Changing a nanobody against a YfiR family protein

The target is a YfiR family protein from Betaproteobacteria, possibly a single domain of it: MKRMLWLLLVGCLATSLRAGTDEHSLKVAYLYNFIQFTQWPTMPADQAFQLCVLGSTPLDTALDGLEGKQVLNGMRIKVRHILPKDVDTCHALYVDDSQRKLAEQVLTRLSNAPVLTVTDADGLADRGAMIEIRKRDLKLGFEVNLAQAKRAKLNFSSRMLKLALFVSE

The starting nanobody, numbered sequentially along its chain, is: EVQLVESGGGLVQPGGSLRLSCAASDYKFRFMNVGWYRQAPGKGREFVAAIIIGFGTEYADSVKGRFTISRDNSKNTVYLQMNSLRAEDTAVYYCAADDETKPSEDYWGQGTQVTVSS

Computed backbone of the complex, before any changes:
């Protein structure tokens, strides 16, 4: 009885302090699952999965939590915070809204490269990002730029495409 | 650390129903992919159902239409509603969760026995 009451009190306090970090954790969970539902044309079996982040972002704590996590066929994620010149070395690139100005230059550079580009910046799917996370009515969804993914020779599962809010072809 | 505790197993006749629950000890459970697996005696672990963040639910072909996975984040709990049970559904059922901060879907419950017998 007393332990359950204390757990409830701690739970309520934790809930009120976690509103912003809950959203960050949810976006990162989406990112992890997007990787799992994507096929790259070629992946060396003995290399880490290069998950890149453009600069520093408010999501950094949550993104860094993916370090070492297994994806695909047992590859382990290496989280890299990078400069624009290094984006060609990535398997996936996350672009936070805080990096919007830099992102458009980088996305143009990556147009044919097999780099999964994921952003939460409104409108960047129209500018070459492959997946744009959207917030509607306190829930997250996503849009897909399938034309860009095809140029990059990335294949998305039919399940991912079915669940997208929009798929642009 | 996330601890998972399953409940709701038991003995049921073919065609009957059971509802399994998986209660978690840690708030971060709500940001994890979660699922149910089962293991019959002398067999390997078999996927049953999952909730994948952002991607909805997934079911093994053998249970589609009969089983429903759901979650209630206000109770930090995942459920498996099992209808139209068959003898081949007899197994220990395990809840599992994927920790986004460490490698693998490594939090497992101790399991709950489901026995379907006439």
């Amino acid at each position: 009885m007393k332990r359950m009451l204390w757990l409830l009190l701690v739970g309520c306090l934790a809930t009120s302090l976690r509103a912003g970090t809950d959203e960050h954790s949810l976006k990162v969970a989406y990112l992890y699952n997007f990787i799992q539902f994507t096929q790259w044309p070629t992946m060396p079996a003995d290399q880490a999965f290069q998950l890149c982040v453009l600069g520093s972002t408010p999501l950094d704590t949550a993104l860094d939590g993916l370090e070492g996590k297994q994806v695909l066929n047992g590859m382990r994620i290496k989280v890299r915070h990078i400069l624009p010149k290094d984006v060609d070395t990535c398997h996936a690139l996350y672009v936070d809204d805080s990096q919007r100005k830099l992102a458009e230059q980088v996305l143009t550079r990556l147009s044919n490269a097999p780099v999964l580009t994921v952003t939460d910046a409104d409108g960047l799917a129209d500018r070459g990002a492959m997946i744009e996370i959207r917030k509607r009515d306190l829930k997250l969804g996503f849009e897909v730029n399938l034309a860009q993914a095809k140029r990059a020779k990335l294949n998305f599962s039919s399940r991912m495409l079915k669940l997208a809010l929009f798929v642009s072809e | 650390e996330v601890q998972l505790v399953e409940s709701g197993g038991g003995l049921v006749q073919p065609g009957g129903s059971l509802r399994l629950s998986c209660a978690a000890s840690d708030y971060k459970f709500r940001f994890m992919n979660v699922g149910w697996y089962r293991q019959a005696p002398g067999k390997g672990r078999e996927f049953v159902a999952a909730i994948i963040i952002g991607f909805g639910t997934e079911y093994a072909d053998s249970v589609k239409g009969r089983f429903t996975i759901s979650r209630d984040n206000s109770k930090n709990t995942v459920y498996l509603q099992m209808n139209s049970l068959r003898a081949e559904d007899t197994a220990v059922y395990y809840c599992a969760a994927d920790d986004e901060t460490k490698p693998s879907e490594d939090y497992w419950g101790q399991g709950t026995q489901v026995t379907v017998s006439s």

Every structure and outcome here is a computed prediction, with no experiment to confirm it.

Problem: Predict the outcome of the replacement Gly54 to Asp, in the binder's CDR2, on complex formation.

Solution: Complex formation is predicted to be disfavoured. Gly54 only grazes the target's Tyr30, Phe142 and Leu163, and with Asp the binder has no reliable placement. A charge may be hard to accommodate among these largely nonpolar groups in the present arrangement. The starting design remains the incumbent, the best so far.

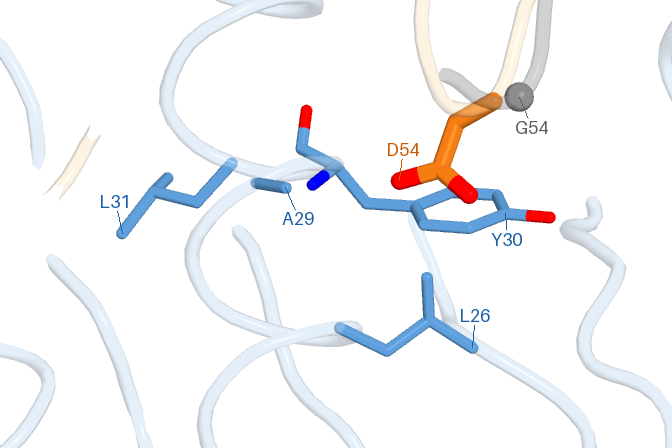
Gly54 to Asp, laid onto the earlier pose near target Leu26, Ala29 and Tyr30, with the old side chain gray, the new one orange and target residues blue. Here and below, any dashes link polar atoms that lie close in one sampled model; a bond that most other predictions lack is treated as absent in the text.

Problem: Phe31 to Ser in CDR1, with Phe55 to Trp and Gly56 to Ala in CDR2: good idea or bad idea?

Solution: Bad idea; predicted binding drops. Phe31 rests against the target's Asp22, Ser25 and Leu26. Phe55 contacts target Asn33, Phe34, Phe37, Met160 and Leu163, and its backbone hydrogen-bonds to Arg159, which Gly56 brushes. The variant docks uncertainly, and no one replacement can be blamed.

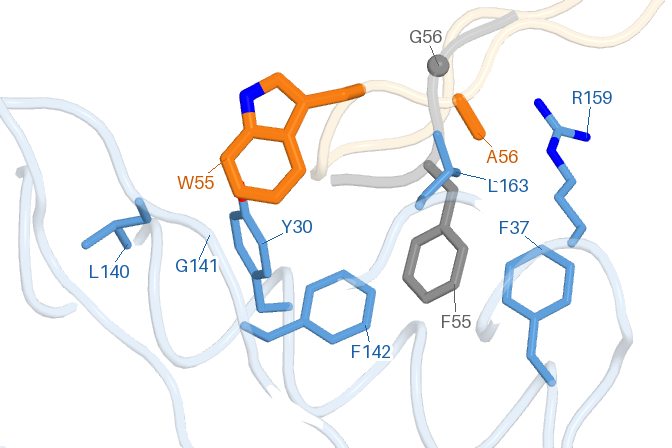
Phe55 to Trp and Gly56 to Ala, laid onto the earlier pose near target Phe37, Arg159 and Leu163.

Problem: What's the likely effect of Phe31 to Ile, Thr57 to Arg in CDR2 and Pro103 to Arg in CDR3?

Solution: Likely a loss in predicted binding, with no settled pose. Thr57 makes a backbone hydrogen bond to the target's Arg159, and Pro103 skims target Lys69 and Arg76. Both new arginines could meet like charges, although losing the Phe31 ring may matter too.

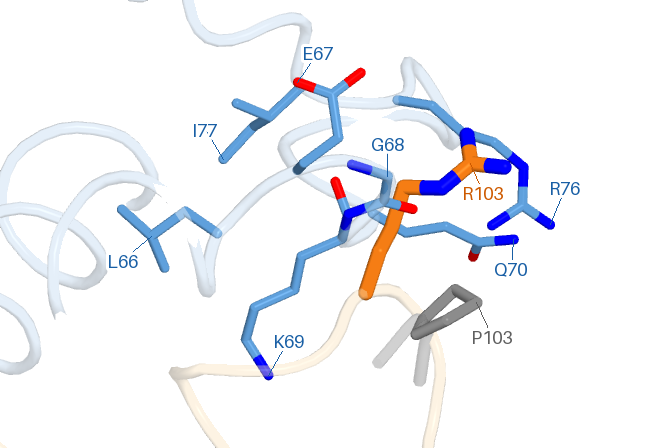
Pro103 to Arg, laid onto the earlier pose near target Lys69, Gln70 and Arg76.

Problem: Hypothetically, would Phe31 to Leu with Asp98 to Glu, in CDR3, make this binder worse or better?

Solution: Worse, as modelled. Asp98 forms a salt bridge with the target's Lys69. Glu keeps the charge and Leu keeps position 31 hydrophobic, yet the complex becomes uncertain. Shape or reach may be responsible, but the pair cannot be separated.

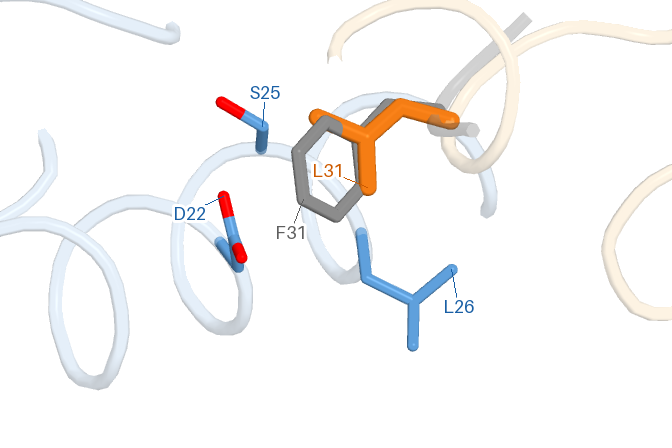
Phe31 to Leu beside target Asp22, Ser25 and Leu26.

Problem: Predict the outcome of Glu100 to Ala and Pro103 to Ala, both in CDR3.

Solution: Complex formation is predicted to be strongly favoured. The binder shifts, and position 100 leaves the target's Lys69 to sit against Ala29 and Tyr32. Where Pro103 made only glancing contact, Ala103 lies against target Gly68 and Lys69 and forms a backbone-to-backbone hydrogen bond with Gly65. Binder Thr101 reaches target Ser25 and Ala29, and the Lys102 backbone bonds to Lys69, while Phe31 loses Leu26.

Small side chains plausibly let the loop lie closer, and alanine has the backbone NH that proline lacks. Both replacements enter the incumbent, with the credit undivided.

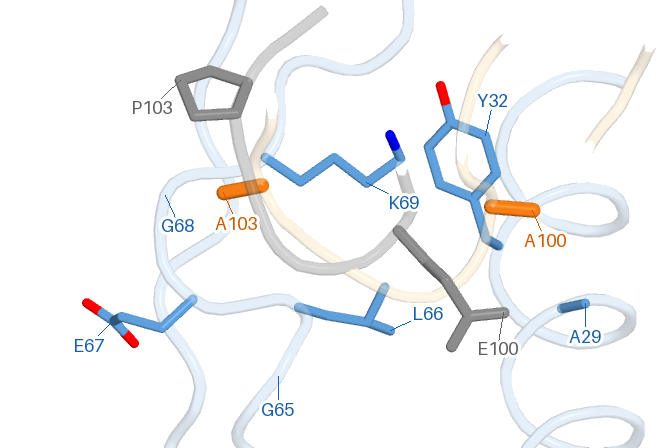
Glu100 to Ala and Pro103 to Ala with target Ala29, Tyr32, Gly65 and Lys69.

Problem: Phe55 to Ala, Asp98 to Glu and Ala103 to Pro: good idea or bad idea?

Solution: Bad idea; predicted binding drops steeply, and no dependable pose remains. Ala55 offers little to the hydrophobic patch around the target's Phe37, and proline could break the backbone bond to Gly65. The share due to Glu98 is unknown.

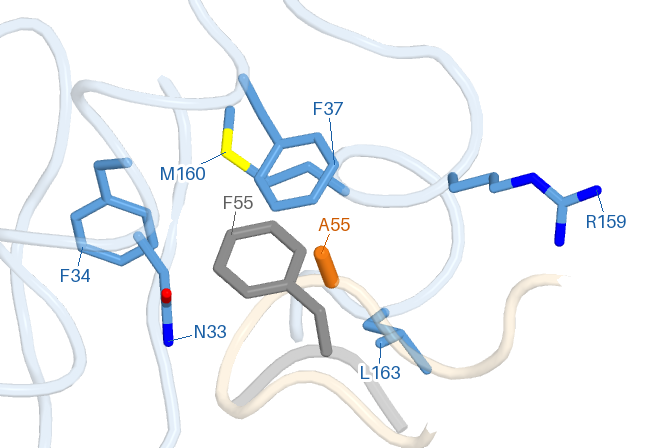
Phe55 to Ala facing target Phe34, Phe37 and Met160.

Problem: What's the likely effect of Asp98 to Phe?

Solution: Likely a large loss in predicted binding. Phenylalanine cannot form a salt bridge with the target's Lys69, and the binder's position becomes doubtful. This lone replacement suggests that the acid matters, though added bulk may also hurt.

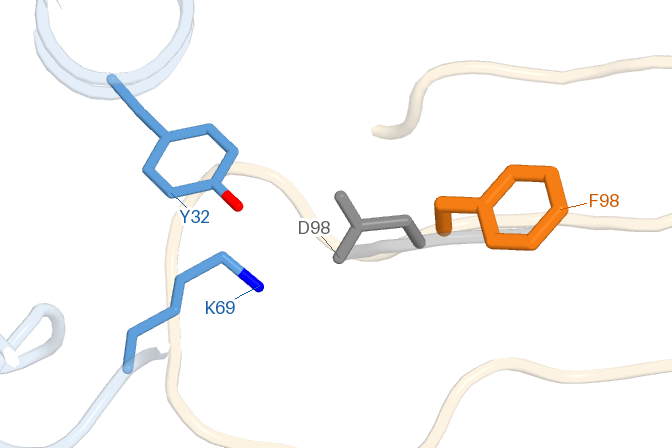
Asp98 to Phe near target Tyr32 and Lys69.

Problem: Would Tyr27 to Phe in CDR1, Phe55 to Tyr and Ala103 to Leu make the binder worse or better?

Solution: Much worse, by prediction, with no convincing complex. Tyr27 touches the target's Arg18 and hydrogen-bonds to Asp22, and Phe lacks its hydroxyl. Tyr55 brings a hydroxyl to a mostly hydrophobic patch, and Leu103 adds bulk near target Gly65. Any of these could contribute.

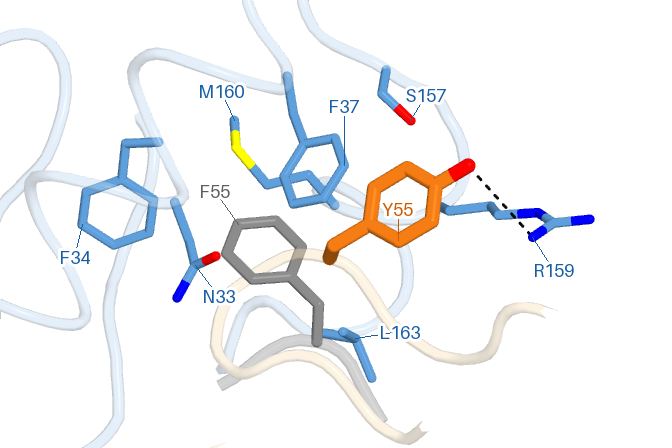
Phe55 to Tyr among target Phe37, Arg159, Met160 and Leu163.

Problem: Predict the outcome of Tyr27 to Thr.

Solution: It is predicted to leave complex formation about the same. Thr27 gives up the target's Arg18 and Asp22, but binder Arg30 forms a salt bridge with Asp22 and Phe31 regains target Leu26. These contacts may compensate. The incumbent keeps Tyr27.

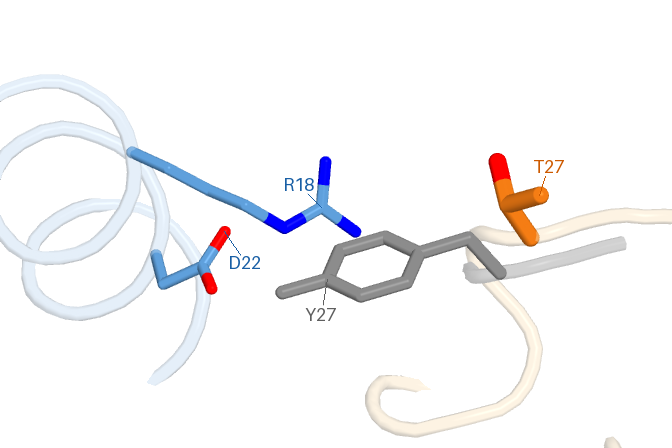
Tyr27 to Thr near target Arg18 and Asp22.

Problem: Phe31 to Gln: good idea or bad idea?

Solution: Bad idea; predicted binding falls sharply. The ring lies against the target's Asp22 and Ser25, and with flexible, polar Gln the binder finds no secure placement. A broad, flat side chain seems to suit this helix surface, consistent with the losing combinations containing Ser, Ile or Leu here.

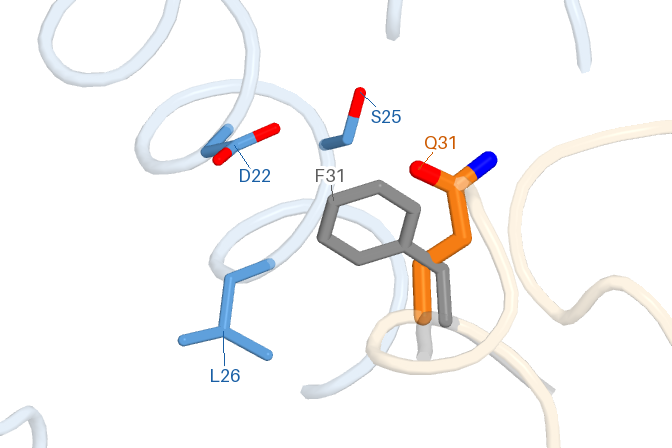
Phe31 to Gln beside target Asp22, Ser25 and Leu26.

Problem: What's the likely effect of Phe55 to Ile?

Solution: Likely a gain in predicted binding. Ile55 keeps the target's Asn33, Phe37 and Met160, but loses Phe34, Leu163 and the backbone bond to Arg159. The contacts alone do not explain the gain; perhaps a compact, branched hydrophobe fits more comfortably than a ring. Ile55 joins the incumbent.

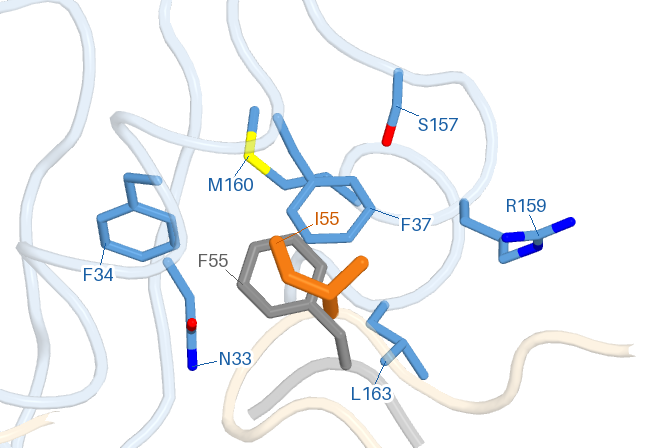
Phe55 to Ile among target Asn33, Phe37 and Met160.

Problem: On this incumbent, would Gly54 to Asp make the binder worse or better?

Solution: Better, as modelled. Gly54 only brushes the target's Tyr30, whereas Asp54 presses against it and makes a hydrogen bond. Binder Ile55 trades target Met160 for Tyr30, Asp98 gains a hydrogen bond to Tyr32, and Ile53 loses its backbone bond to target Asn33.

The same replacement lost in the first round, so its value depends on context, presumably the reseated CDR3 or the smaller neighbour at 55. Asp54 is carried forward.

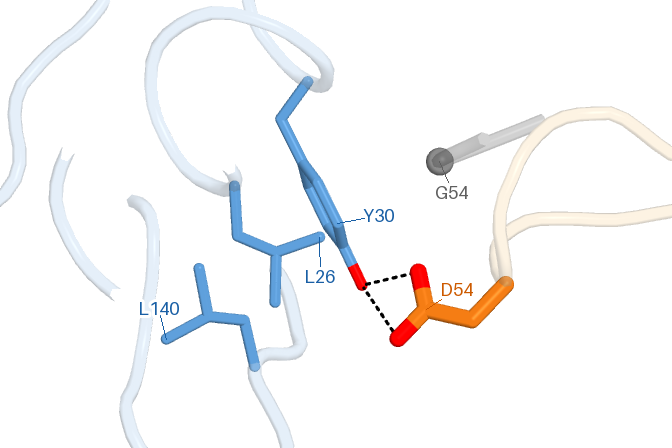
Gly54 to Asp near target Leu26, Tyr30 and Leu140, with the old binder laid onto the new pose.

Problem: Predict the outcome of Tyr27 to Gly.

Solution: Complex formation is predicted to be essentially unaffected. Position 27 lets go of the target's Arg18 and Asp22, and binder Arg30 again pairs with Asp22. Binder Asp98 settles against target Tyr32, while Ile52 loses Phe37. The tyrosine appears dispensable, but the incumbent is unchanged.

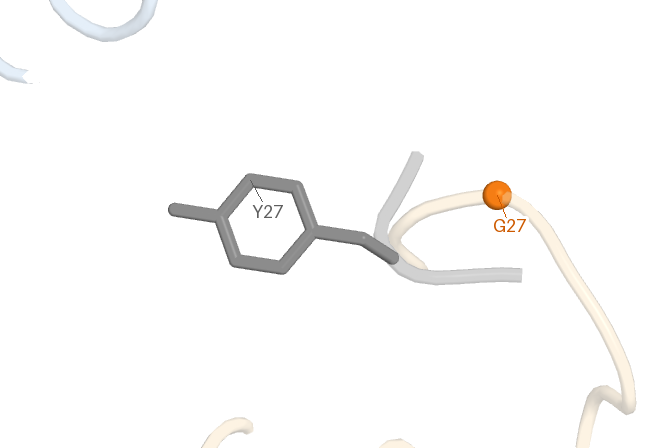
Tyr27 to Gly, with the old binder laid onto the new pose and no target residue close enough to draw.

Problem: Asp54 to Tyr, Asp98 to Lys and Ala103 to Ile: good idea or bad idea?

Solution: Bad idea; predicted binding plunges, and the pose is unresolved. Lys98 puts a positive charge where an acid paired with the target's Lys69. Tyr54 and Ile103 may crowd target Tyr30 and Gly65, respectively. This round cannot rank those explanations.

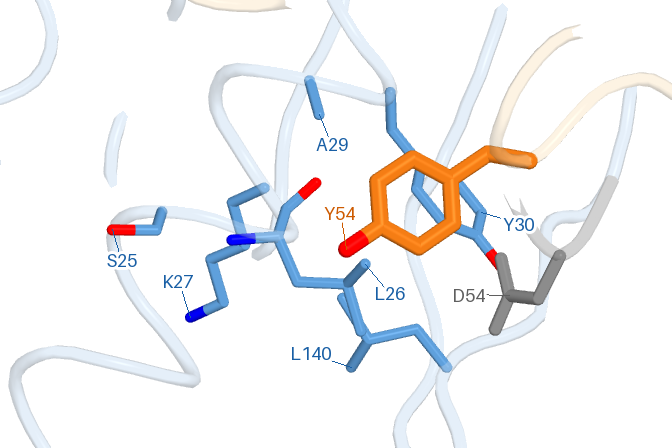
Asp54 to Tyr, laid onto the earlier pose near target Leu26, Ala29 and Tyr30.

Problem: What's the likely effect of Thr101 to Trp, in CDR3?

Solution: Likely a large loss in predicted binding. Thr101 sits against the target's Ser25. In a shifted pose, Trp101 instead contacts target Phe37 and Arg159 and makes a backbone bond to Asn33. Binder Asp54 gains target Leu26, but Ile52 loses Asn33 and Phe37, and Asp98 loses its bond to Tyr32. The big ring seems to win its contacts by displacing better ones.

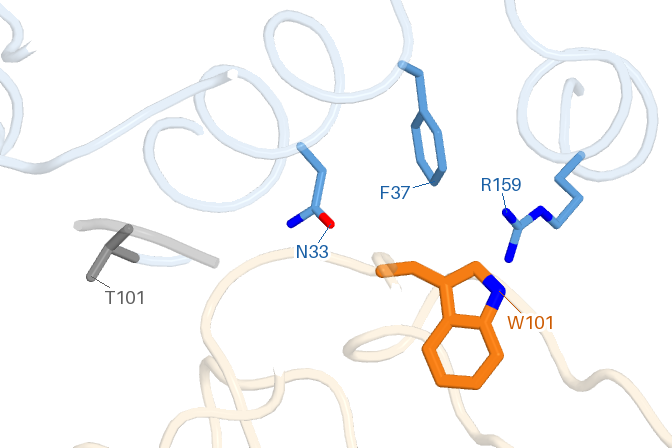
Thr101 to Trp with target Asn33, Phe37 and Arg159, the old binder laid onto the new pose.

Problem: Would Lys28 to Thr in CDR1, Asp54 to Ala and Asp98 to Glu make the binder worse or better?

Solution: Better, as modelled. Position 28 has no lasting target contact before or after. Ala54 gives up the hydrogen bond to the target's Tyr30 but nestles against Tyr30 and Phe34. Glu98 keeps the Lys69 salt bridge and Tyr32 hydrogen bond, and also lies against Tyr32.

Binder Ile53 recovers its backbone bond to target Asn33, Ile55 exchanges Tyr30 for Asn33 and Met160, and Ala103 loses Gly68. All three replacements are kept, though none is isolated. Glu98 appeared in two losing combinations, so those losses did not rule it out.

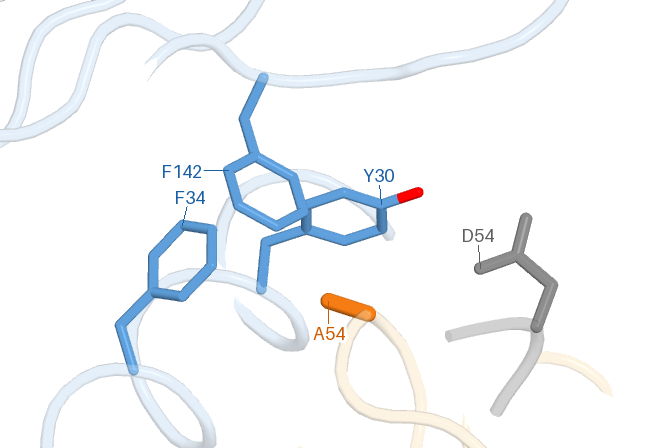
Asp54 to Ala near target Tyr30, Phe34 and Phe142, with the old binder laid onto the new pose.

This last incumbent is the best overall, predicted to be far better than the start and to have a confident interface: EVQLVESGGGLVQPGGSLRLSCAASDYTFRFMNVGWYRQAPGKGREFVAAIIIAIGTEYADSVKGRFTISRDNSKNTVYLQMNSLRAEDTAVYYCAAEDATKASEDYWGQGTQVTVSS

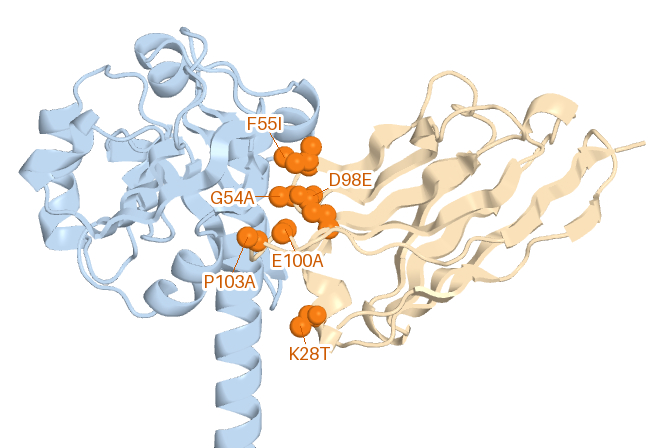
The final complex, with the target pale blue, the binder pale orange and side chains that differ from the start as orange spheres.

The predictions favour a binder that covers the target's helix from Asp22 to Phe37 while holding Lys69 and Arg159. In CDR1, they favour Phe31 against target Asp22, Ser25 and Leu26, while Tyr27 is optional. In CDR2, Ile52, Ile53 and Ile55 supply compact hydrophobic surfaces around target Tyr30, Asn33, Phe37 and Met160. Position 54 takes Ala or, in a suitable context, Asp. The binder's Asn33 hydrogen-bonds to the target's Asn33, and Glu58 and the Thr57 backbone hold target Arg159.

In CDR3, the predictions favour an acid at 98 for target Lys69 and Tyr32, and small residues at 100, 101 and 103, with the loop's backbone bonding to Gly65 and Lys69. They argue against a polar Gln at 31, losing the acid at 98, or a large ring at 101. Bulk at 103, and Trp, Tyr or Ala at 55, also look unpromising, but were tried only alongside other replacements.